Side-chain swaps in a minibinder for a bacterial PAS domain

The target, from a PAS domain-containing protein of the Caulobacteraceae: MLDYLARQYADSDTAVVITDVDFSATGPKILFSNAAAERMTGYAPSEMIGRTPRMLQGAGTTLAARKALARAIRRDDRSTVVIRNYRKNGEPYDCAISVQILRDAAGAPTLALAFEQERPIRAGRRRTFGD

The starting binder, a helical protein of 94 residues: SEKKKKYKKLLEKILEILEEAEKLMKSRGGRLSQFTRDEYTVEIINVLAIMAEEGLISEEEAEKEFAKAFDAFRSEKKLRKFIKEVKKMYEEVS

Predicted complex (target, then binder):
Amino acid sequence: MLDYLARQYADSDTAVVITDVDFSATGPKILFSNAAAERMTGYAPSEMIGRTPRMLQGAGTTLAARKALARAIRRDDRSTVVIRNYRKNGEPYDCAISVQILRDAAGAPTLALAFEQERPIRAGRRRTFGD
Amino acid sequence: SEKKKKYKKLLEKILEILEEAEKLMKSRGGRLSQFTRDEYTVEIINVLAIMAEEGLISEEEAEKEFAKAFDAFRSEKKLRKFIKEVKKMYEEVS
Repeated sequence: MLDYLARQYADSDTAVVITDVDFSATGPKILFSNAAAERMTGYAPSEMIGRTPRMLQGAGTTLAARKALARAIRRDDRSTVVIRNYRKNGEPYDCAISVQILRDAAGAPTLALAFEQERPIRAGRRRTFGD
Repeated sequence: SEKKKKYKKLLEKILEILEEAEKLMKSRGGRLSQFTRDEYTVEIINVLAIMAEEGLISEEEAEKEFAKAFDAFRSEKKLRKFIKEVKKMYEEVS
């Protein structure tokens, strides 16, 4: 599954990050990121693999946004969360993230797949993707 | 048999996902955003991968279906075609 998705999304215009499902304090760990994610974040895949997606967060990342992302993942409801991230060069950007949990035949989580899109920085009401 | 029941149940899951996507696409003027297409595609691929893991379809057949899933959400016509194919698979098991 990981190798198949990595091949399919390698050159996609959609930024994709794939992690394991260890949602403990030390995880999850990035297993794959594509070229679109490199363009968005400024980090090469070799700089991201083995680290957590929290590496992209910073001082402007709100606790509310972090909690909303954790809740969306726990519910596995494909809701989209907008979170303030930071590129390798320190530039802030708003990132819309949707996380899907892939499961084996027994229903156990195997991989977490994040689709990510950069949004213009906005003041105002919370927005969702796919509307 | 047990395998036959599981095969039909997983095809029912695929149809539920496809029909949900069809309803959403119709409500949005016949198109889905790339984000939404990717989400539905991966959900279908996960079910197909489970079917292959359970020995209900071959790995080769699963890869053919993966390619169809990546194409299915690009238009209403492609989605309806894929829905018809899955319904036929379901009915042929009876």

The site on the target combines a short helix bearing Tyr4, Gln8 and Tyr9, strands bearing Thr14, Ser98, Gln100, Leu102 and Phe115, and loops bearing Arg78 and Ala105. The binder's second helix lies across this surface, while its third brings Phe66 and Phe70 up to the target's helix.

All structures and changes in binding here are computed, and none is measured. Each variant is made from the template, meaning the best design so far, and compared with it. Swapped residues always belong to the binder, and the residues they touch belong to the target.

The first swap is phenylalanine 35 to leucine, in the second helix, where the ring rests on Ser98, Phe115, Glu116 and Gln117. The prediction classes it as affinity-enhancing. Leu35 stays against Ser98 and Phe115, and elsewhere the binder's Glu39 reaches the target's Arg78 and its Glu63 pairs with the target's Arg7. A smaller hydrophobic side chain may let the helix settle more comfortably on the strands. This variant becomes the template.

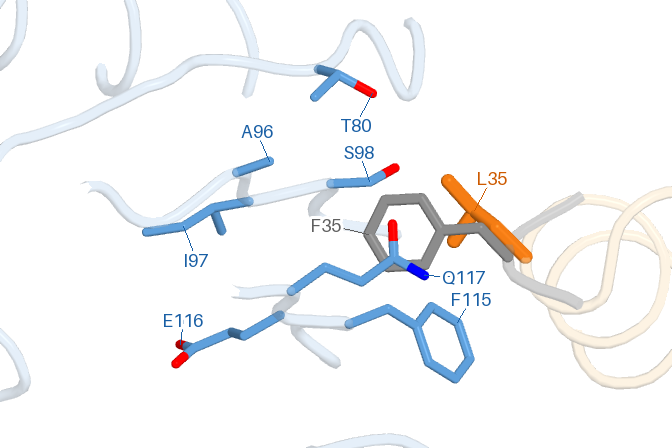
Phenylalanine 35 to leucine near the target's Ser98, Phe115, Glu116 and Gln117, with the old side chain gray, the new one orange and target residues blue. These views use one predicted model apiece and draw its polar contacts as dashes; the text follows the consensus of the predictions, so the two can differ.

Next come aspartate 38 to isoleucine, glutamate 39 to aspartate and phenylalanine 66 to histidine. Asp38 hydrogen-bonds to Tyr9 and touches Phe115, Glu39 bonds to Ser98 and Gln100 while touching Arg78 and Phe115, and Phe66 leans on Tyr4. The binder's predicted grip is greatly loosened. It docks somewhere else, with Ile38 on Tyr43 and Met55, Asp39 paired with Arg51 and His66 against Arg66. Disturbing several anchors at once probably costs it the original site.

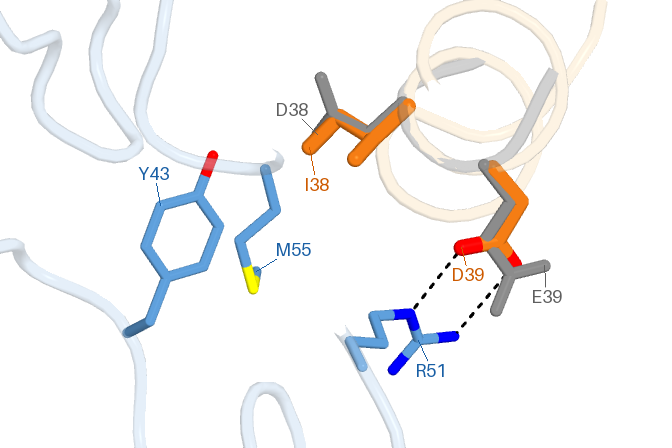
Aspartate 38 to isoleucine and glutamate 39 to aspartate by the target's Tyr43, Arg51 and Met55, with the old binder laid onto the new pose.

Another variant combines glutamate 39 to lysine, alanine 52 to glycine and phenylalanine 66 to lysine. Glu39 bonds to Ser98 and Phe66 meets Tyr4, while Ala52 has no lasting partner. In the model, it seems to bind less strongly than the template. Lys39 bonds to the backbone of Val99 and Lys66 still touches Tyr4, but the binder's Asp38 loses the target's Tyr9. A helix-weakening glycine or the missing aromatic ring could also contribute.

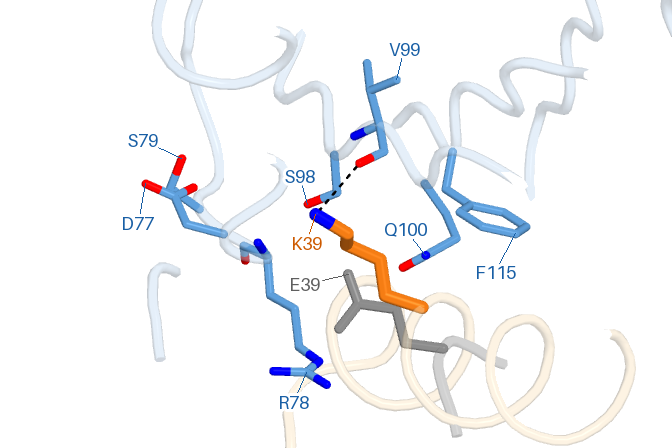
Glutamate 39 to lysine, with the target's Arg78, Ser98, Val99 and Gln100.

Aspartate 38 to glutamate adds one carbon to the side chain that bonds to Tyr9. Its predicted effect is strongly affinity-reducing. Glu38 reaches Thr14 and bonds to Tyr9 only through its backbone. The binder shifts, so its Glu53 and Glu54 leave the target's Ala105. In these surroundings, the extra length apparently moves the whole helix.

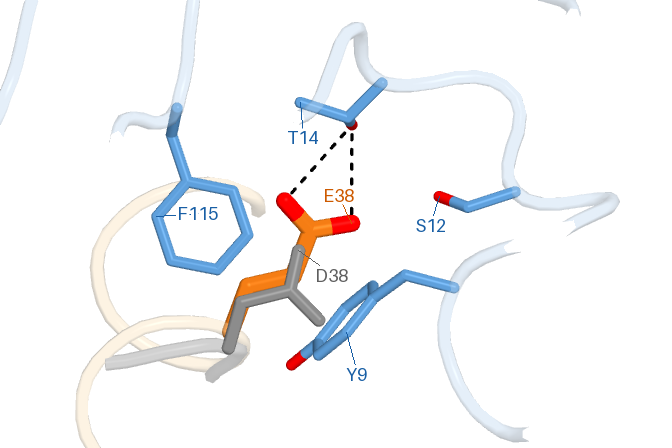
Aspartate 38 to glutamate, with the target's Tyr9, Thr14 and Phe115.

In the third helix, alanine 67 to asparagine replaces a residue that just grazes Tyr4. The modelled grip stays about as it was. Asn67 hydrogen-bonds to Tyr4, but a bond at an exposed edge may do little more than replace one with water. The template keeps its alanine.

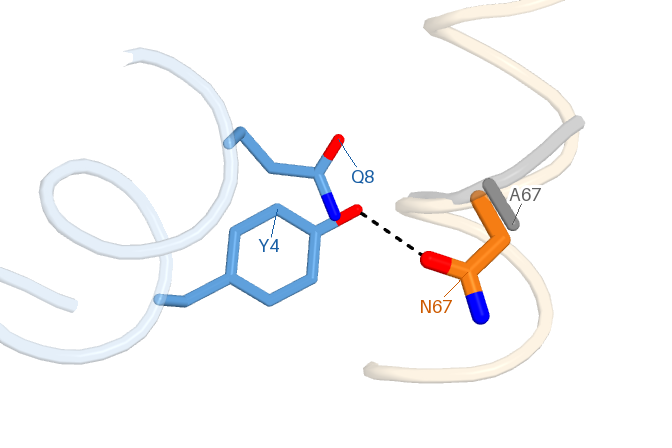
Alanine 67 to asparagine, with the target's Tyr4 and Gln8.

Glutamine 34 to lysine, glutamate 39 to lysine and glutamate 43 to arginine all add positive charge to the second helix. Gln34 brushes Thr14, Glu39 bonds to Ser98 and Gln100, and Glu43 forms a salt bridge with Arg78. This variant is expected to bind about as strongly as the template. Lys34 bonds to Thr14, and Lys39 keeps the bonds of the glutamate while also reaching the backbone of Arg78. Those gains may offset placing Arg43 beside the like charge of Arg78. The swaps are not kept.

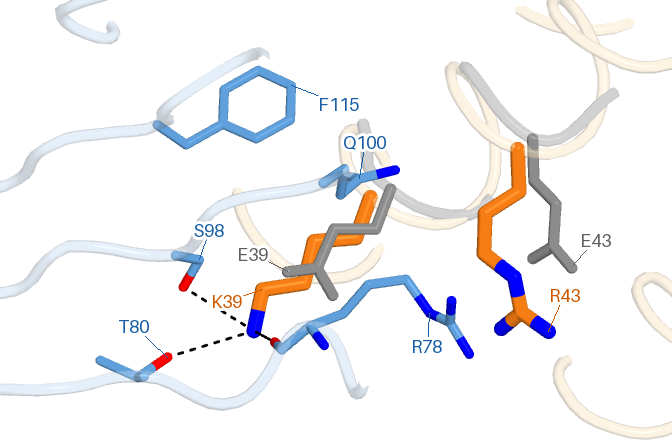
Glutamate 39 to lysine and glutamate 43 to arginine, with the target's Arg78, Ser98 and Gln100.

At the far end of that helix, glutamate 54 to phenylalanine changes a residue lying against Ala105. The swap is computed to reduce affinity. Phe54 touches the same alanine and nothing else changes, so the contacts don't explain the loss.

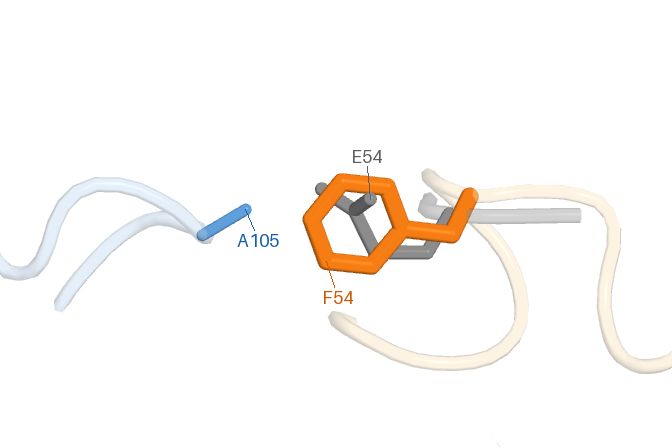
Glutamate 54 to phenylalanine, with the target's Ala105.

Aspartate 38 to valine puts a branched hydrocarbon where the acid bonds to Tyr9. The predicted hold becomes far looser, and the model finds no reliable placement for the binder. Valine cannot make that side-chain bond and suits helices poorly, either of which might matter.

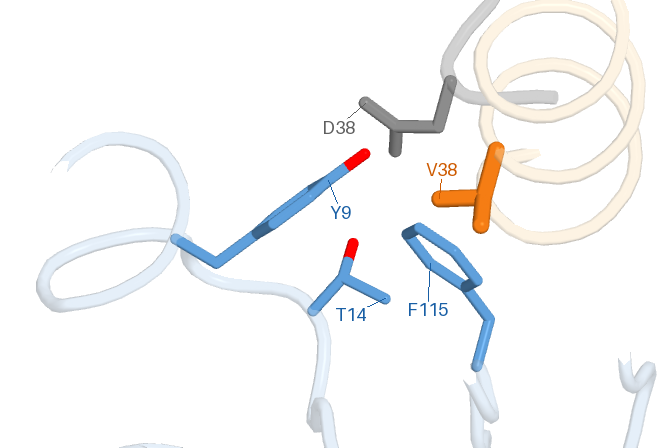
Aspartate 38 to valine, with the target's Tyr9, Thr14 and Phe115.

Aspartate 38 to tryptophan brings a large ring system to the same spot, beside Tyr9 and Phe115. This variant is predicted to bind far less strongly than the template. Again the docking is uncertain. Although the neighbors are aromatic, there is probably too little room for so much bulk.

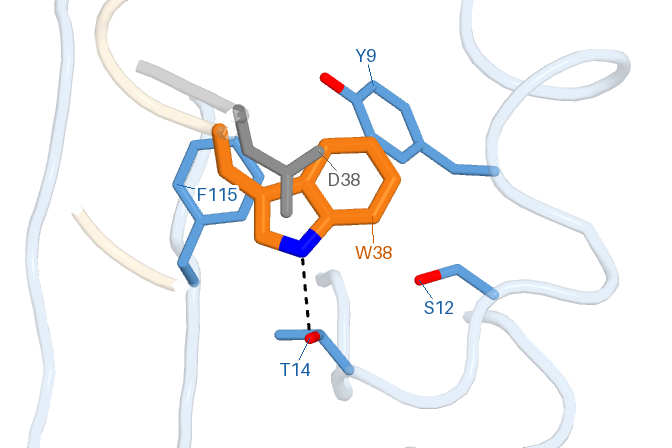
Aspartate 38 to tryptophan, with the target's Tyr9, Ser12, Thr14 and Phe115.

Valine 42 to alanine trims a mid-helix residue that sits against Gln100 and Leu102. The model classes this as a large loss of affinity. Ala42 only skims its surroundings, and the binder slides, giving up the bond from its Asp38 to the target's Tyr9 and its hold on Ala105. With this set of neighbors, valine seems to act as a spacer that positions the helix.

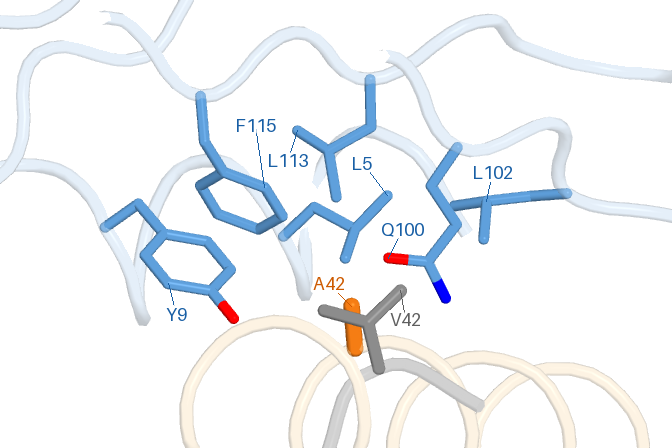
Valine 42 to alanine, with the target's Tyr9, Gln100, Leu102 and Phe115.

The next variant carries glutamate 43 to aspartate, alanine 49 to glutamate and phenylalanine 70 to glutamine. Glu43 pairs with Arg78, Ala49 lightly touches Met1, and Phe70 nestles against Tyr4, Gln8 and Tyr9. The computed grip weakens sharply. Asp43 keeps the salt bridge and Glu49 meets Met1 and Tyr4, but Gln70 finds no steady partner, and the binder's Asp38 comes off the target's Tyr9. Losing the ring is a plausible cause, though no variant tests it alone.

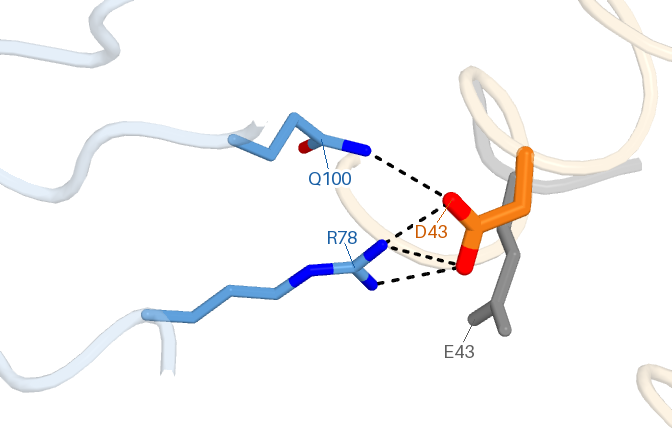
Glutamate 43 to aspartate, with the target's Arg78 and Gln100.

Aspartate 38 to leucine, tyrosine 40 to phenylalanine and valine 42 to alanine arrive together. Asp38 holds Tyr9, Tyr40 has no regular contact, and Val42 meets Gln100 and Leu102. Modelled binding looks weaker than the template's. Leu38 lies against Tyr9, Thr14 and Phe115, and both it and Ala42 bond to Tyr9 through their backbones, but the binder shifts away from Ala105. The loss is milder than with Ala42 alone, hinting that positions 38 and 42 influence each other.

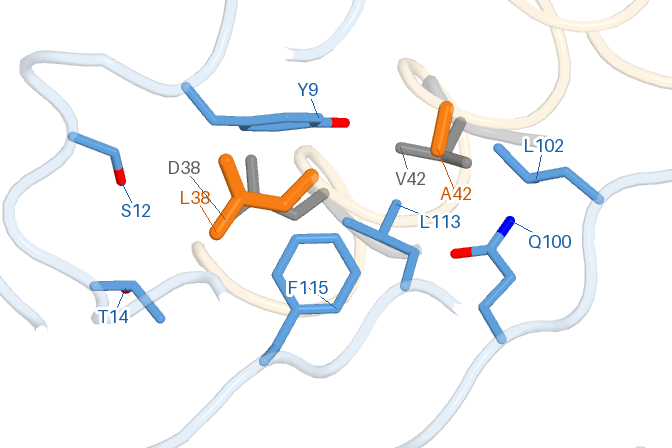
Aspartate 38 to leucine and valine 42 to alanine, with the target's Tyr9, Thr14, Gln100 and Phe115.

Glutamate 39 to aspartate, now by itself, shortens the side chain that reaches Arg78, Ser98 and Phe115. The prediction is a steep drop in affinity. Asp39 retains only its backbone bond to Gln100. Since the charge is unchanged, reach is likely what matters.

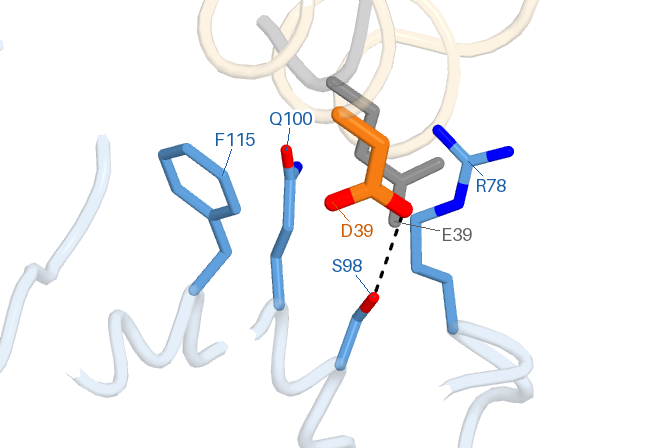
Glutamate 39 to aspartate, with the target's Arg78, Ser98, Gln100 and Phe115.

Glutamate 39 to leucine removes the charge from that same side chain, which bonds to Ser98. The expected grip loosens, though less than with aspartate. Leu39 still touches Arg78, Ser98 and Phe115, but the hydrogen bonds are gone. The position appears to prefer a polar tip as well as length.

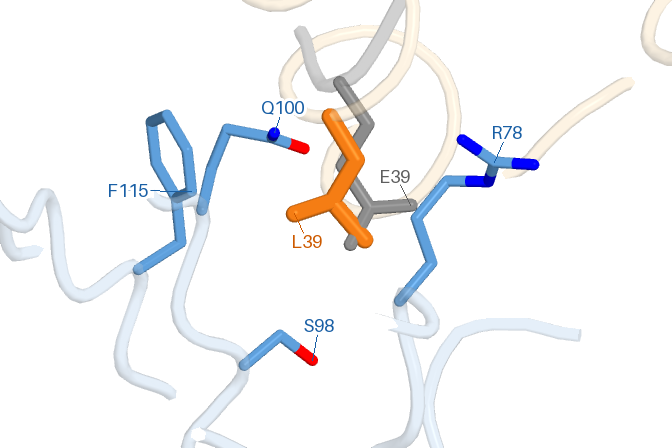
Glutamate 39 to leucine, with the target's Arg78, Ser98, Gln100 and Phe115.

Aspartate 38 to glutamate returns with glutamate 43 to lysine and isoleucine 50 to glutamate. The old residues engage Tyr9, Arg78 and the loop of Asp104 and Ala105, respectively. The variant seems to bind far less strongly in the model, which cannot settle on a pose. Lys43 would face Arg78 and Glu50 would face Asp104, so repulsion may add to the trouble Glu38 causes alone.

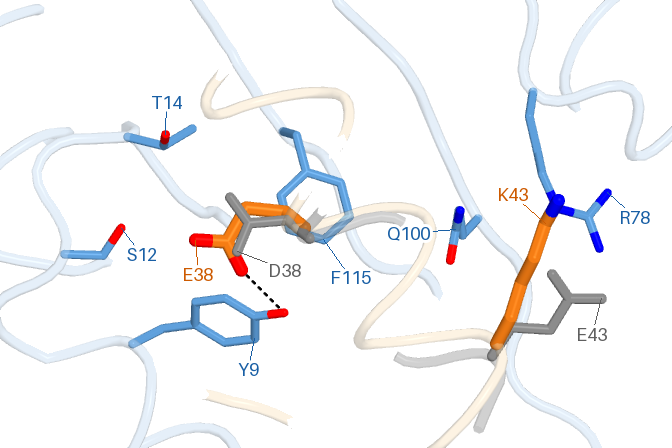
Aspartate 38 to glutamate and glutamate 43 to lysine, with the target's Tyr9, Thr14 and Arg78.

Another combination is glutamate 43 to histidine, asparagine 46 to aspartate and alanine 67 to valine. Glu43 pairs with Arg78, Asn46 touches Leu102 and bonds to the backbone of Arg103, and Ala67 grazes Tyr4. The predicted effect is strongly affinity-reducing, with no trustworthy complex to inspect. Aspartate cannot donate a hydrogen bond as asparagine can, and histidine would forfeit the salt bridge, but their effects cannot be separated.

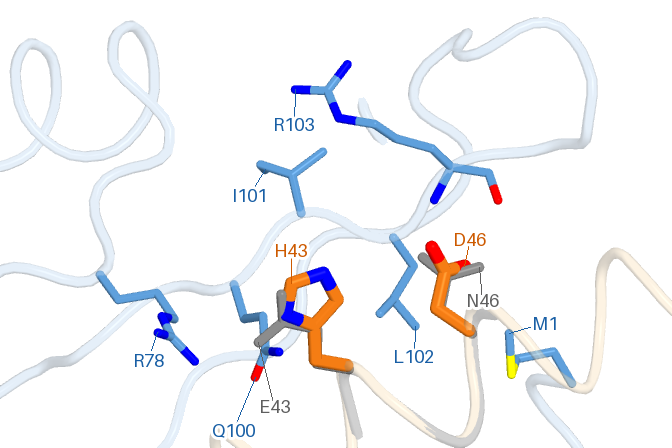
Asparagine 46 to aspartate and glutamate 43 to histidine near the target's Arg78, Leu102 and Arg103, with the variant laid onto the earlier design's pose.

Aspartate 38 to glutamate, glutamate 39 to lysine and valine 42 to alanine change a cluster in the second helix. Asp38 bonds to Tyr9, Glu39 to Ser98 and Gln100, and Val42 sits on Gln100 and Leu102. The predicted grip tightens. Glu38 bonds to both Tyr9 and Thr14, Lys39 bonds to Gln100 and the backbone of Asp77, and Ala42 fits against Gln100 and Phe115. The binder's Gln34 gains bonds to the target's Thr14 and Gln117, and the hold on Ala105 survives. Glu38 and Ala42 each fare very badly alone, so the swaps appear to cooperate, perhaps because the smaller residue lets the helix sit where the longer ones fit. All three are kept.

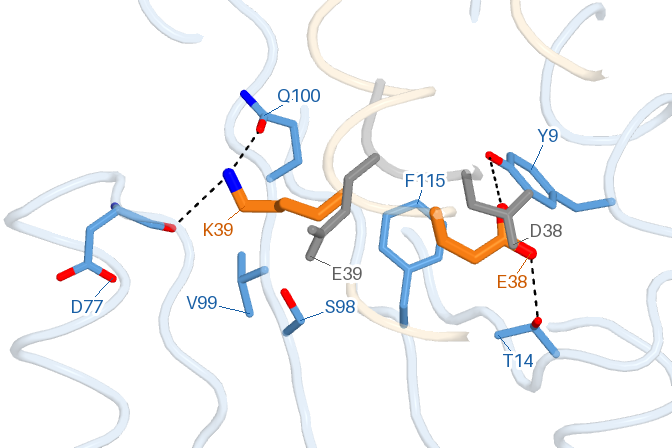
Glutamate 39 to lysine and aspartate 38 to glutamate, with the target's Tyr9, Thr14, Asp77 and Gln100.

That variant, carrying Leu35, Glu38, Lys39 and Ala42, is the best overall. Its interface is modelled with confidence, and it is predicted to bind far better than the starting design.

The final sequence: SEKKKKYKKLLEKILEILEEAEKLMKSRGGRLSQLTREKYTAEIINVLAIMAEEGLISEEEAEKEFAKAFDAFRSEKKLRKFIKEVKKMYEEVS

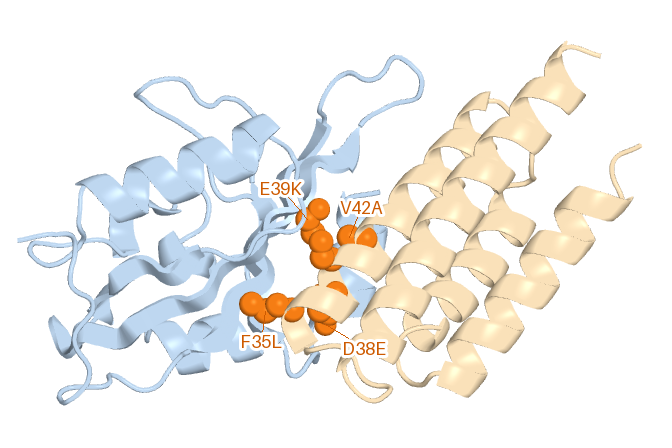
The final complex, with the target pale blue, the binder pale orange and side chains that differ from the start as orange spheres.

For this target, the predictions favor a helix anchored along its whole length, with binder positions 35, 38, 39 and 42 at the core. They favor leucine over phenylalanine at 35, against the target's Phe115, an acid at 38 that bonds to the target's Tyr9, and a long side chain with a polar tip at 39. These choices are linked: Asp38, Glu39 and Val42 work as one set, and Glu38, Lys39 and Ala42 as a better one.

Around that core, the best design keeps Glu43 opposite the target's Arg78, Asn46 on the backbone of its Arg103, Ile50, Glu53 and Glu54 along its Ala105 loop, and Phe66 and Phe70 against its Tyr4. Most of these are changed only in combinations, if at all, so their individual worth is less certain. The predictions argue against valine or tryptophan at 38, aspartate or leucine at 39, phenylalanine at 54, and resizing 38 or 42 alone. New contacts tend not to pay when they pull the binder off the target's Tyr9 or Ala105.